# Antibody Fv variants against the Thermincola protein TherJR_2591

Target, UPF0342 protein TherJR_2591: MNVYDLAHNLARAIRENEYYKEFARAKKLIDGDAEAKKILTDFRNRQMEVEKARLLGQKPPADKMEALHKMQEIITANQKIKSYLEAEFKFGRLMADIQKIIGEGLDLFEKNA

Starting Fv, numbered sequentially along each chain: VH: EVKLHQSGAELVNPGASVKISCKAPGYISYKDYIEWVKQRPGHGLEWIGEINAFLRKKNYNEKFKDKATFTADTSSNTAYMQLSSLTSDDSAVYYCAKNEWLYWGQGTTVTVSS VL: DIELTQSPSSMYASLGERVTITCKASQDIGHFLNWFQQKPGKSPKTLIYHAFRLKDGVPSRFSGSGSGQDYSLIISSLEFEDMGIYYCLQDFSKEKTFGGGTKLELK

Backbone model:
């Protein structure tokens, strides 16, 4: 058994997956649209501000929450960004599952028995 | 444990409408889908549909697309399901769920009087 | 729609017994299968998500396995509190579907 051939096969299977294809397509449309890119970057920064407060055990500041909420209108009015966010989440879920399968399938960690 | 809070039981007349609420204790992000589920007495679970409140994206089970209408308010972290043209077949417990089915509401019993 | 067939529809088991409940999908669902437990008058409770991931707080005697079309929920040593109805759900397709349920009763 050649582990490198199997790794290449996995990479090929990921590239053929519909979640990857949707994410790649959505990313290409964002990359070609400077205004959409700026909006997405701003959204990411505002999300990070809220998540930082939560990770520190703090209630997110009301002004940061309001700023994030105001971006809802901008995001939902822009189909490229809306599609990108959905595709990113779905693809991220797939990749997290693949990483988990690899780790558990190797029997290198605590197991149920 | 974080739990979803649903509105109280409803007793309604045939042909009426009812609106069920499902409130999340935290904020609703663009990653959150709220799932809606029906369970008639003595029956299994039936998926009605889902809403992503932030993205305003809705997916309905074809069976329920003329029965159920989803709305949401991200500022109050609440999702809603309206059931229209109620019949006795709509008498059931209705659940909401969030975070890839990891969190469930307590259920809302709807009884359509005969 | 992707059909899920649970087996058995009901069963009896003794305390300490290993219990296996199966869920067969009509097509490959890519391990996007969840397992729930429901007790009378209560909301469903999530046990396993994404075929094999144990939800935090669920006892380690529960486990999930399978891939493609064939999935199993395993209780390694049945306890009295494990009685109830178990459901599978596929979250692979746009339209989600539940299995018909498996009623687990103490022998």
């Amino acid at each position: 058994m050649n582990v490198y051939d199997l790794a290449h096969n996995l990479a090929r299977a990921i590239r053929e997956n519909e979640y990857y294809k949707e994410f790649a397509r959505a990313k290409k449309l964002i990359d070609g649209d400077a205004e959409a890119k700026k909006i997405l970057t701003d959204f990411r920064n505002r999300q990070m501000e809220v998540e930082k407060a939560r990770l520190l055990g703090q209630k997110p500041p009301a002004d940061k929450m309001e700023a994030l909420h105001k971006m809802q209108e901008i995001i939902t009015a822009n189909q490229k960004i809306k599609s990108y966010l959905e595709a990113e989440f779905k693809f991220g879920r797939l990749m997290a599952d693949i990483q988990k399968i690899i780790g558990e399938g190797l029997d290198l960690f605590e197991k149920n028995a | 444990e974080v739990k979803l809070h649903q509105s109280g039981a409803e007793l309604v007349n045939p042909g009426a409408s009812v609106k069920i609420s499902c409130k999340a204790p935290g904020y609703i992000s663009y990653k959150d889908y709220i799932e809606w589920v029906k369970q008639r007495p003595g029956h299994g679970l039936e998926w009605i549909g889902e809403i992503n409140a932030f993205l305003r994206k809705k997916n309905y089970n074809e069976k329920f697309k003329d029965k159920a209408t989803f709305t949401a308010d991200t500022s109050s972290n609440t999702a809603y399901m309206q059931l229209s043209s109620l019949t006795s077949d709509d008498s059931a417990v209705y659940y909401c769920a969030k975070n890839e089915w990891l969190y469930w509401g307590q259920g809302t019993t709807v009884t359509v009087s005969s | 729609d992707i059909e899920l067939t649970q087996s058995p529809s009901s069963m009896y088991a003794s305390l300490g017994e290993r219990v296996t409940i199966t869920c067969k999908a009509s097509q490959d669902i890519g391990h996007f299968l969840n397992w729930f437990q429901q007790k009378p008058g209560k909301s469903p409770k999530t046990l396993i998500y994404h075929a094999f991931r144990l939800k935090d707080g669920v006892p380690s005697r529960f486990s999930g396995s399978g891939s493609g079309q064939d999935y199993s929920l395993i209780i390694s040593s049945l306890e009295f509190e494990d009685m109830g109805i178990y459901y599978c759900l596929q979250d692979f397709s746009k339209e989600k579907t539940f299995g018909g349920g498996t009623k687990l009763e103490l022998k």

All structures and outcomes here are computed predictions, untested by experiment.

## Heavy CDR-H1 and CDR-H2, with light-chain neighbors

The first variant is heavy Y27D + F54V. Y27 lies against target V50, R54 and M65, while F54 contacts target F43, Q72 and I75. Predicted binding is weaker, and the model cannot place the antibody reliably. Both changes remove an aromatic ring from a partly hydrophobic surface, so either could be responsible.

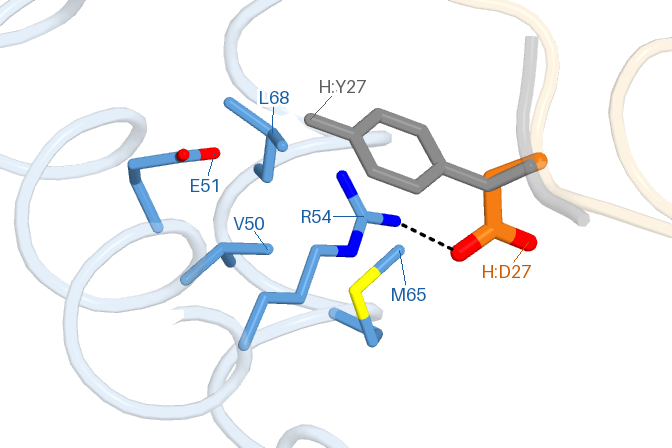
Heavy Y27D near target V50, R54 and M65, with the old side chain gray, the new one orange and target residues blue. Only one of the repeated predictions is pictured each time, with dashes for its possible hydrogen bonds; the discussion ignores those that don't recur across predictions.

Heavy K31R + light H31N alters a lysine resting on target F89 and a histidine that grazes target I101. The modelled interface deteriorates, leaving no dependable binding geometry. These modest contacts do not explain the loss.

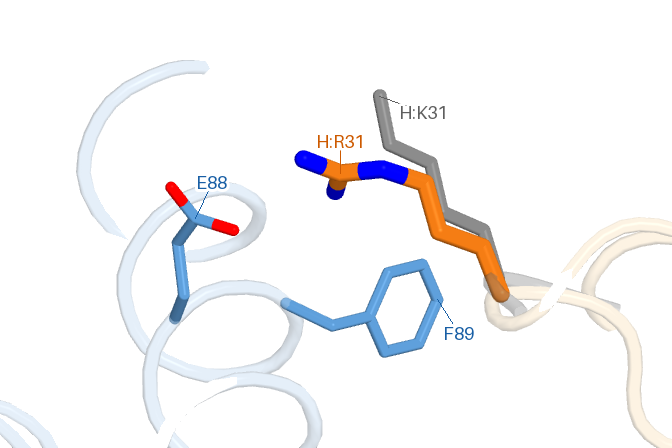
Heavy K31R beside target E88 and F89.

In heavy L55D + light F52Q, the original leucine meets target K82 through packing and a backbone hydrogen bond, and the phenylalanine covers target I101 and E104. By the model, this variant is less likely to bind, and its placement is uncertain. Making both side chains polar may sacrifice useful nonpolar contact.

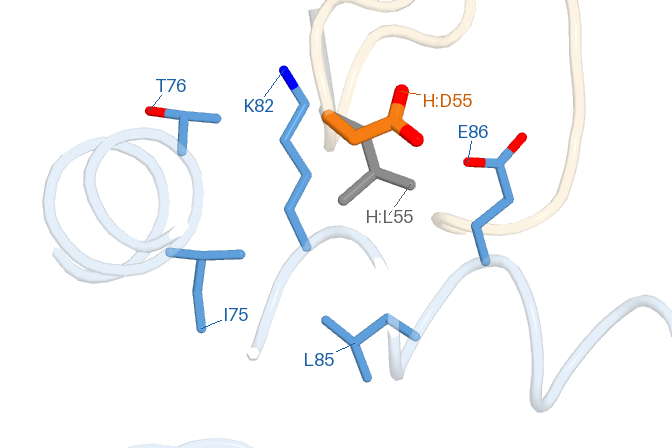
Heavy L55D near target K82, L85 and E86, with the variant superimposed on the earlier pose.

Heavy L55I changes the same K82-contacting leucine on its own. Predicted binding is again weaker, with no well-defined complex. Isoleucine is also hydrophobic but branches closer to the backbone, suggesting that this site depends on leucine's shape.

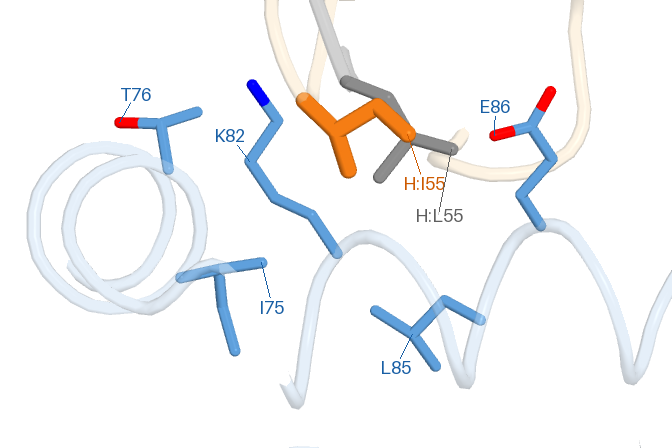
Heavy L55I near target K82, L85 and E86.

Heavy F54S + light H50Y replaces the ring against target F43, Q72 and I75, along with a histidine hydrogen-bonded to target D97. The modelled interface deteriorates and the docking becomes unreliable. Serine probably leaves the ring's space unfilled, although the bulkier tyrosine may also interfere.

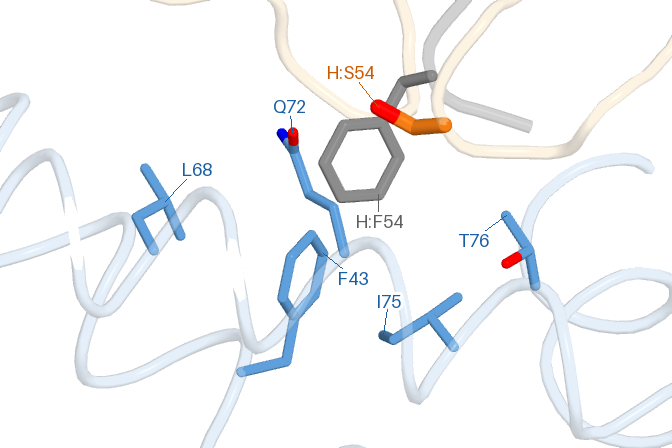
Heavy F54S near target F43, Q72 and I75.

## Charged contacts and the light-chain edge

Heavy E100V + light R53D changes a glutamate paired with target R93 and an arginine that pairs with target D97 and rests on K100. Predicted binding is about the same, so the starting design remains the running best. Heavy V100 only brushes R93, while light D53 forms a salt bridge with target K100. Heavy Y33 and L55 gain packing on target F89 and L85. These gains may offset the losses, and the original salt bridges appear dispensable.

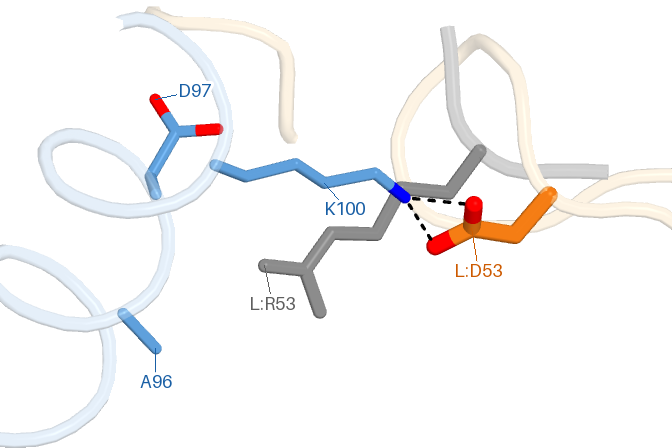
Light R53D beside target D97 and K100.

Next comes heavy R56Y + light F92L. The arginine lies along target Q72 and T76 and forms a salt bridge with E73, whereas the phenylalanine just reaches target Y19. The variant is less likely to bind, by the model, which finds no convincing arrangement. Losing the charge pair is a plausible cause, but the changes are not separated.

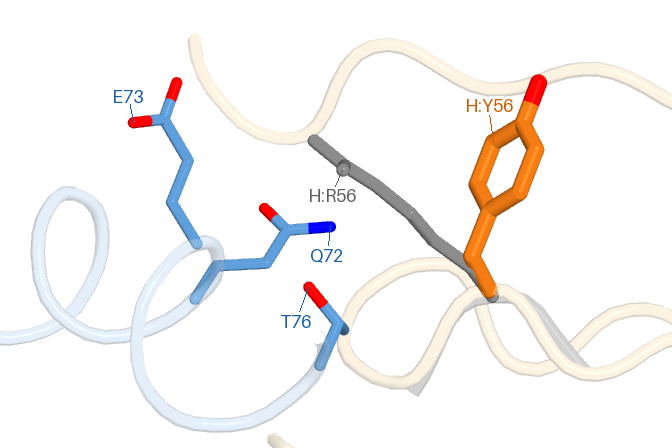
Heavy R56Y near target Q72, E73 and T76.

Heavy A53P + light R53L replaces an alanine whose backbone hydrogen-bonds to target Q72, plus the arginine at target D97 and K100. The modelled interface improves, and both changes enter the running best. Heavy P53 keeps the backbone bond, light L53 sits against D97, and light D56 now pairs with K100. Heavy Y33 loses its hydrogen bond to target E86. Proline may stiffen CDR-H2 and leucine may ease a rearrangement of charges, but neither can be credited alone.

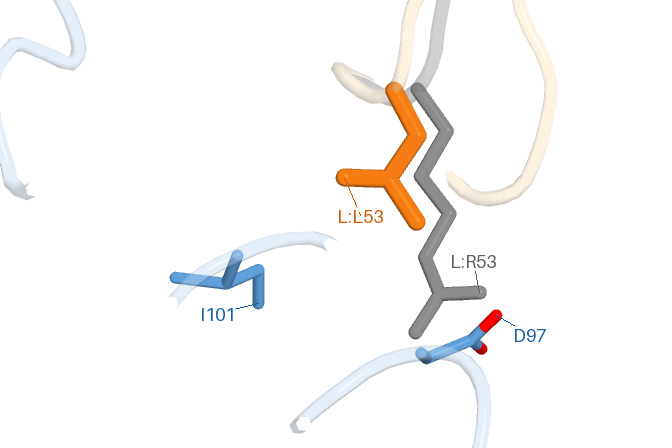
Light R53L near target D97 and I101, with the old binder superimposed on the new pose.

Light F32K removes a CDR-L1 ring that touches target Y19. Predicted binding is stronger, and the lysine is carried forward. It sits close to the like-charged target R93, so its own contacts do not explain the gain. The benefit may be indirect: heavy Y33 regains its bond to E86 and settles against F89, and heavy L55 reaches L85, even as light L53 and D56 lose their contacts with D97 and K100.

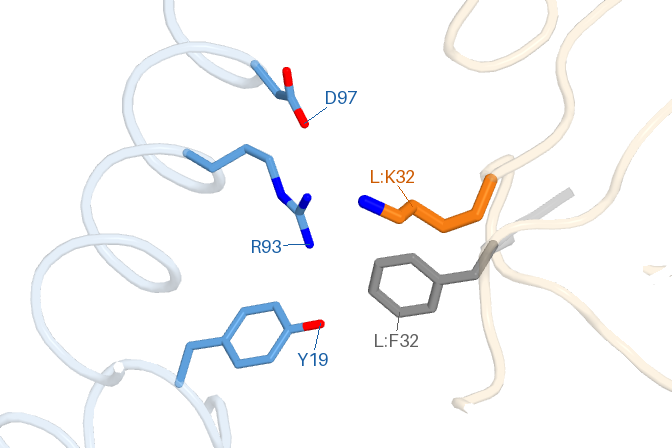
Light F32K near target Y19, R93 and D97.

## The heavy-chain face around target F89 and F43

Heavy Y30F + light F52I changes a tyrosine that contacts target F43, Q47 and L85 and hydrogen-bonds to R44 and E88, together with the ring on target I101. The modelled interface deteriorates. Heavy F30 preserves the packing but lacks the hydrogen bonds, and light I52 makes no lasting contact. The missing hydroxyl probably matters, though the light-chain change may contribute.

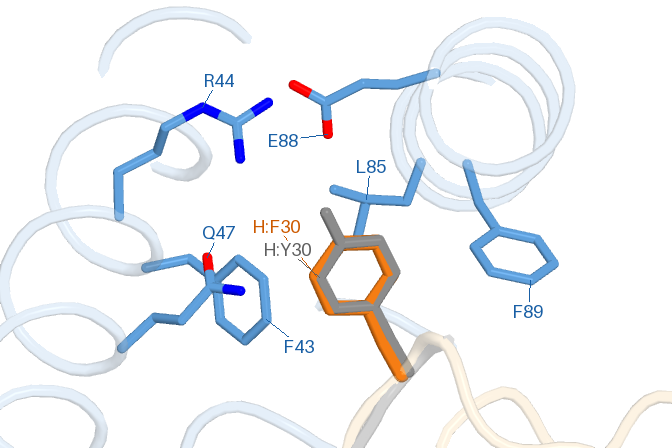
Heavy Y30F among target F43, R44, Q47, L85 and E88.

Heavy K57Y + E100Q neutralizes the residues that form salt bridges with target E86 and R93, respectively. By the model, the variant is more likely to bind, and it becomes the running best. Y57 lies across target E86 and F89, and Q100 hydrogen-bonds to target D97 and K100. Target R93 now pairs with heavy E50 and rests against heavy Y33. Broader aromatic packing and reassigned polar partners plausibly outweigh the lost bridges.

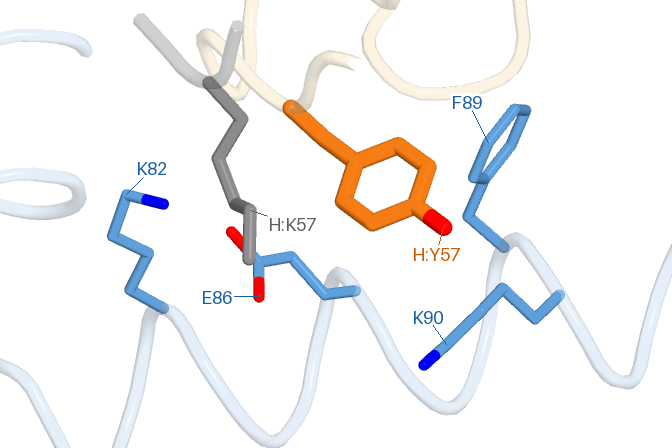
Heavy K57Y near target K82, E86, F89 and K90.

Heavy K31R is now tried alone, at a lysine that only skims target F89. Predicted binding is essentially unchanged, and the running best keeps lysine. Arginine makes equally slight contact, and heavy Q100 loses its bond to target K100. The earlier loss with K31R may therefore reflect light H31N or the different background.

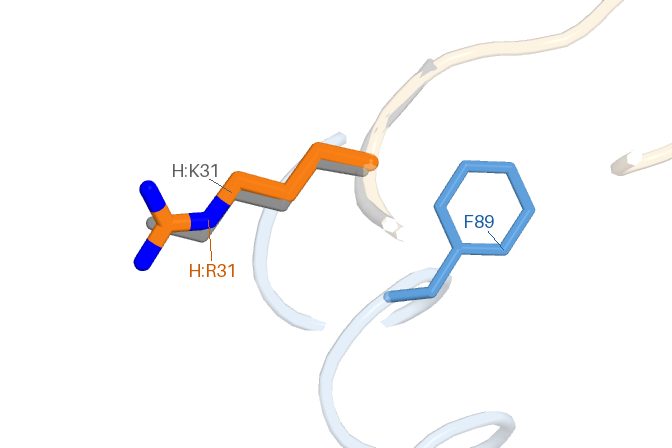
Heavy K31R beside target F89.

Heavy Y57L replaces the ring spanning target E86 and F89. Predicted binding is weaker. Leucine touches target K82 and E86 but misses F89, and heavy Y33 loses its packing on target R93. This suggests that the ring's reach to F89 is more useful than hydrophobicity alone.

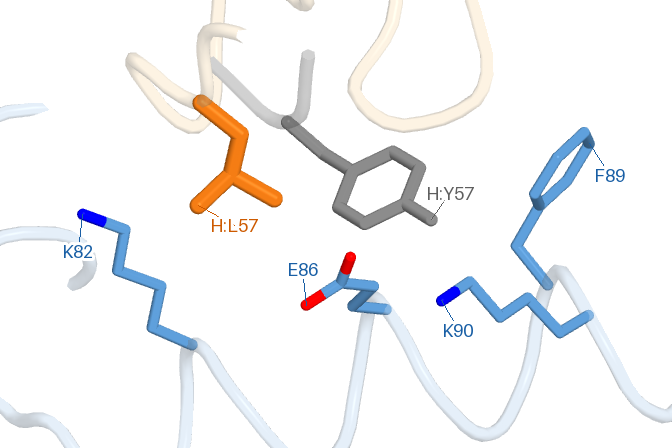
Heavy Y57L near target K82, E86 and F89.

Heavy E50D shortens the acid paired with target R93. The modelled interface deteriorates. Aspartate holds no stable contact, and heavy Y33 and N52 lose their packing on target R93 and F89, respectively. The charge is the same, so glutamate's extra length is probably what allows the pairing.

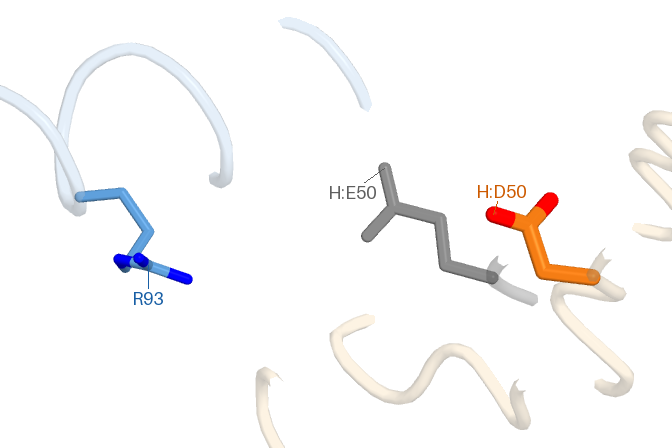
Heavy E50D beside target R93.

Heavy F54L changes the ring that contacts target F43 and Q72, at a position whose backbone also bonds to Q72. The variant is far less likely to bind, by the model, and has no trustworthy placement. Together with the valine and serine variants, this isolated change suggests that the site needs a large, flat side chain.

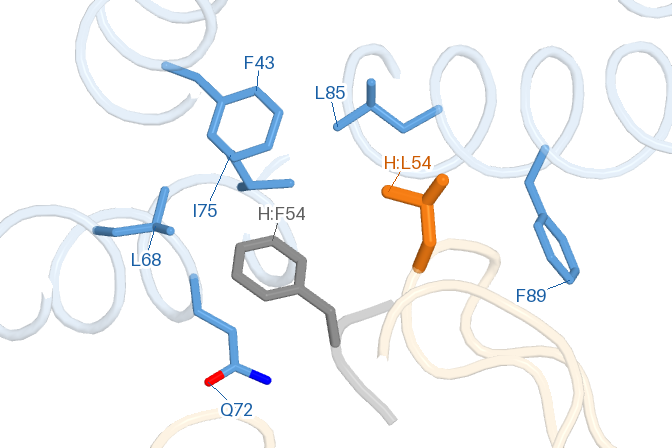
Heavy F54L near target F43, Q72 and I75, with the variant superimposed on the earlier pose.

## The complex and the target's preferences

The best design overall carries heavy A53P + K57Y + E100Q and light F32K + R53L. Its predicted binding is far stronger than that of the starting Fv, and its interface is modelled with confidence. In this complex, light K32 forms a salt bridge with target D97, and light L53 lies against target K100 and E104.

Final Fv: VH: EVKLHQSGAELVNPGASVKISCKAPGYISYKDYIEWVKQRPGHGLEWIGEINPFLRYKNYNEKFKDKATFTADTSSNTAYMQLSSLTSDDSAVYYCAKNQWLYWGQGTTVTVSS VL: DIELTQSPSSMYASLGERVTITCKASQDIGHKLNWFQQKPGKSPKTLIYHAFLLKDGVPSRFSGSGSGQDYSLIISSLEFEDMGIYYCLQDFSKEKTFGGGTKLELK

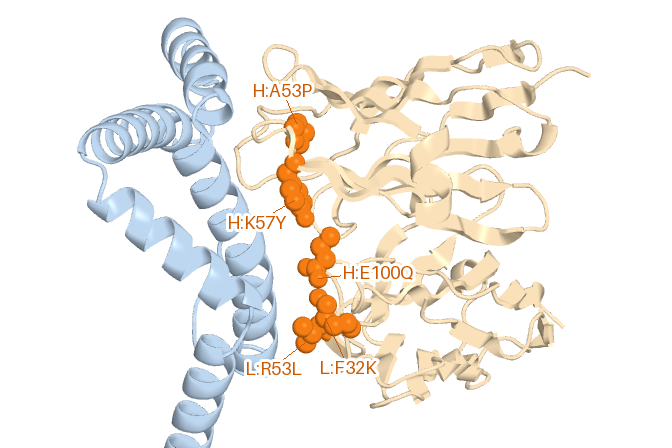
The final complex, with the target pale blue, the binder pale orange and side chains that differ from the start as orange spheres.

The predictions favor an interface carried largely by the heavy chain. Single changes support phenylalanine at heavy 54 against target F43 and Q72, leucine at heavy 55 by target K82 and L85, tyrosine at heavy 57 on target F89, and glutamate at heavy 50 reaching target R93. They also favor lysine over phenylalanine at light 32.

Paired changes give less certain support to heavy Y27 on target V50 and M65, heavy Y30 bonding to target R44 and E88, and heavy R56 pairing with target E73. The same caution applies to heavy P53, heavy Q100 and light L53. Heavy 31 accepts either lysine or arginine in the later background.

The model disfavors shrinking the heavy-chain aromatics, moving the branch point at heavy 55 and shortening the acid at heavy 50. Preserving every salt bridge appears less important than matching the shape and reach of these central side chains.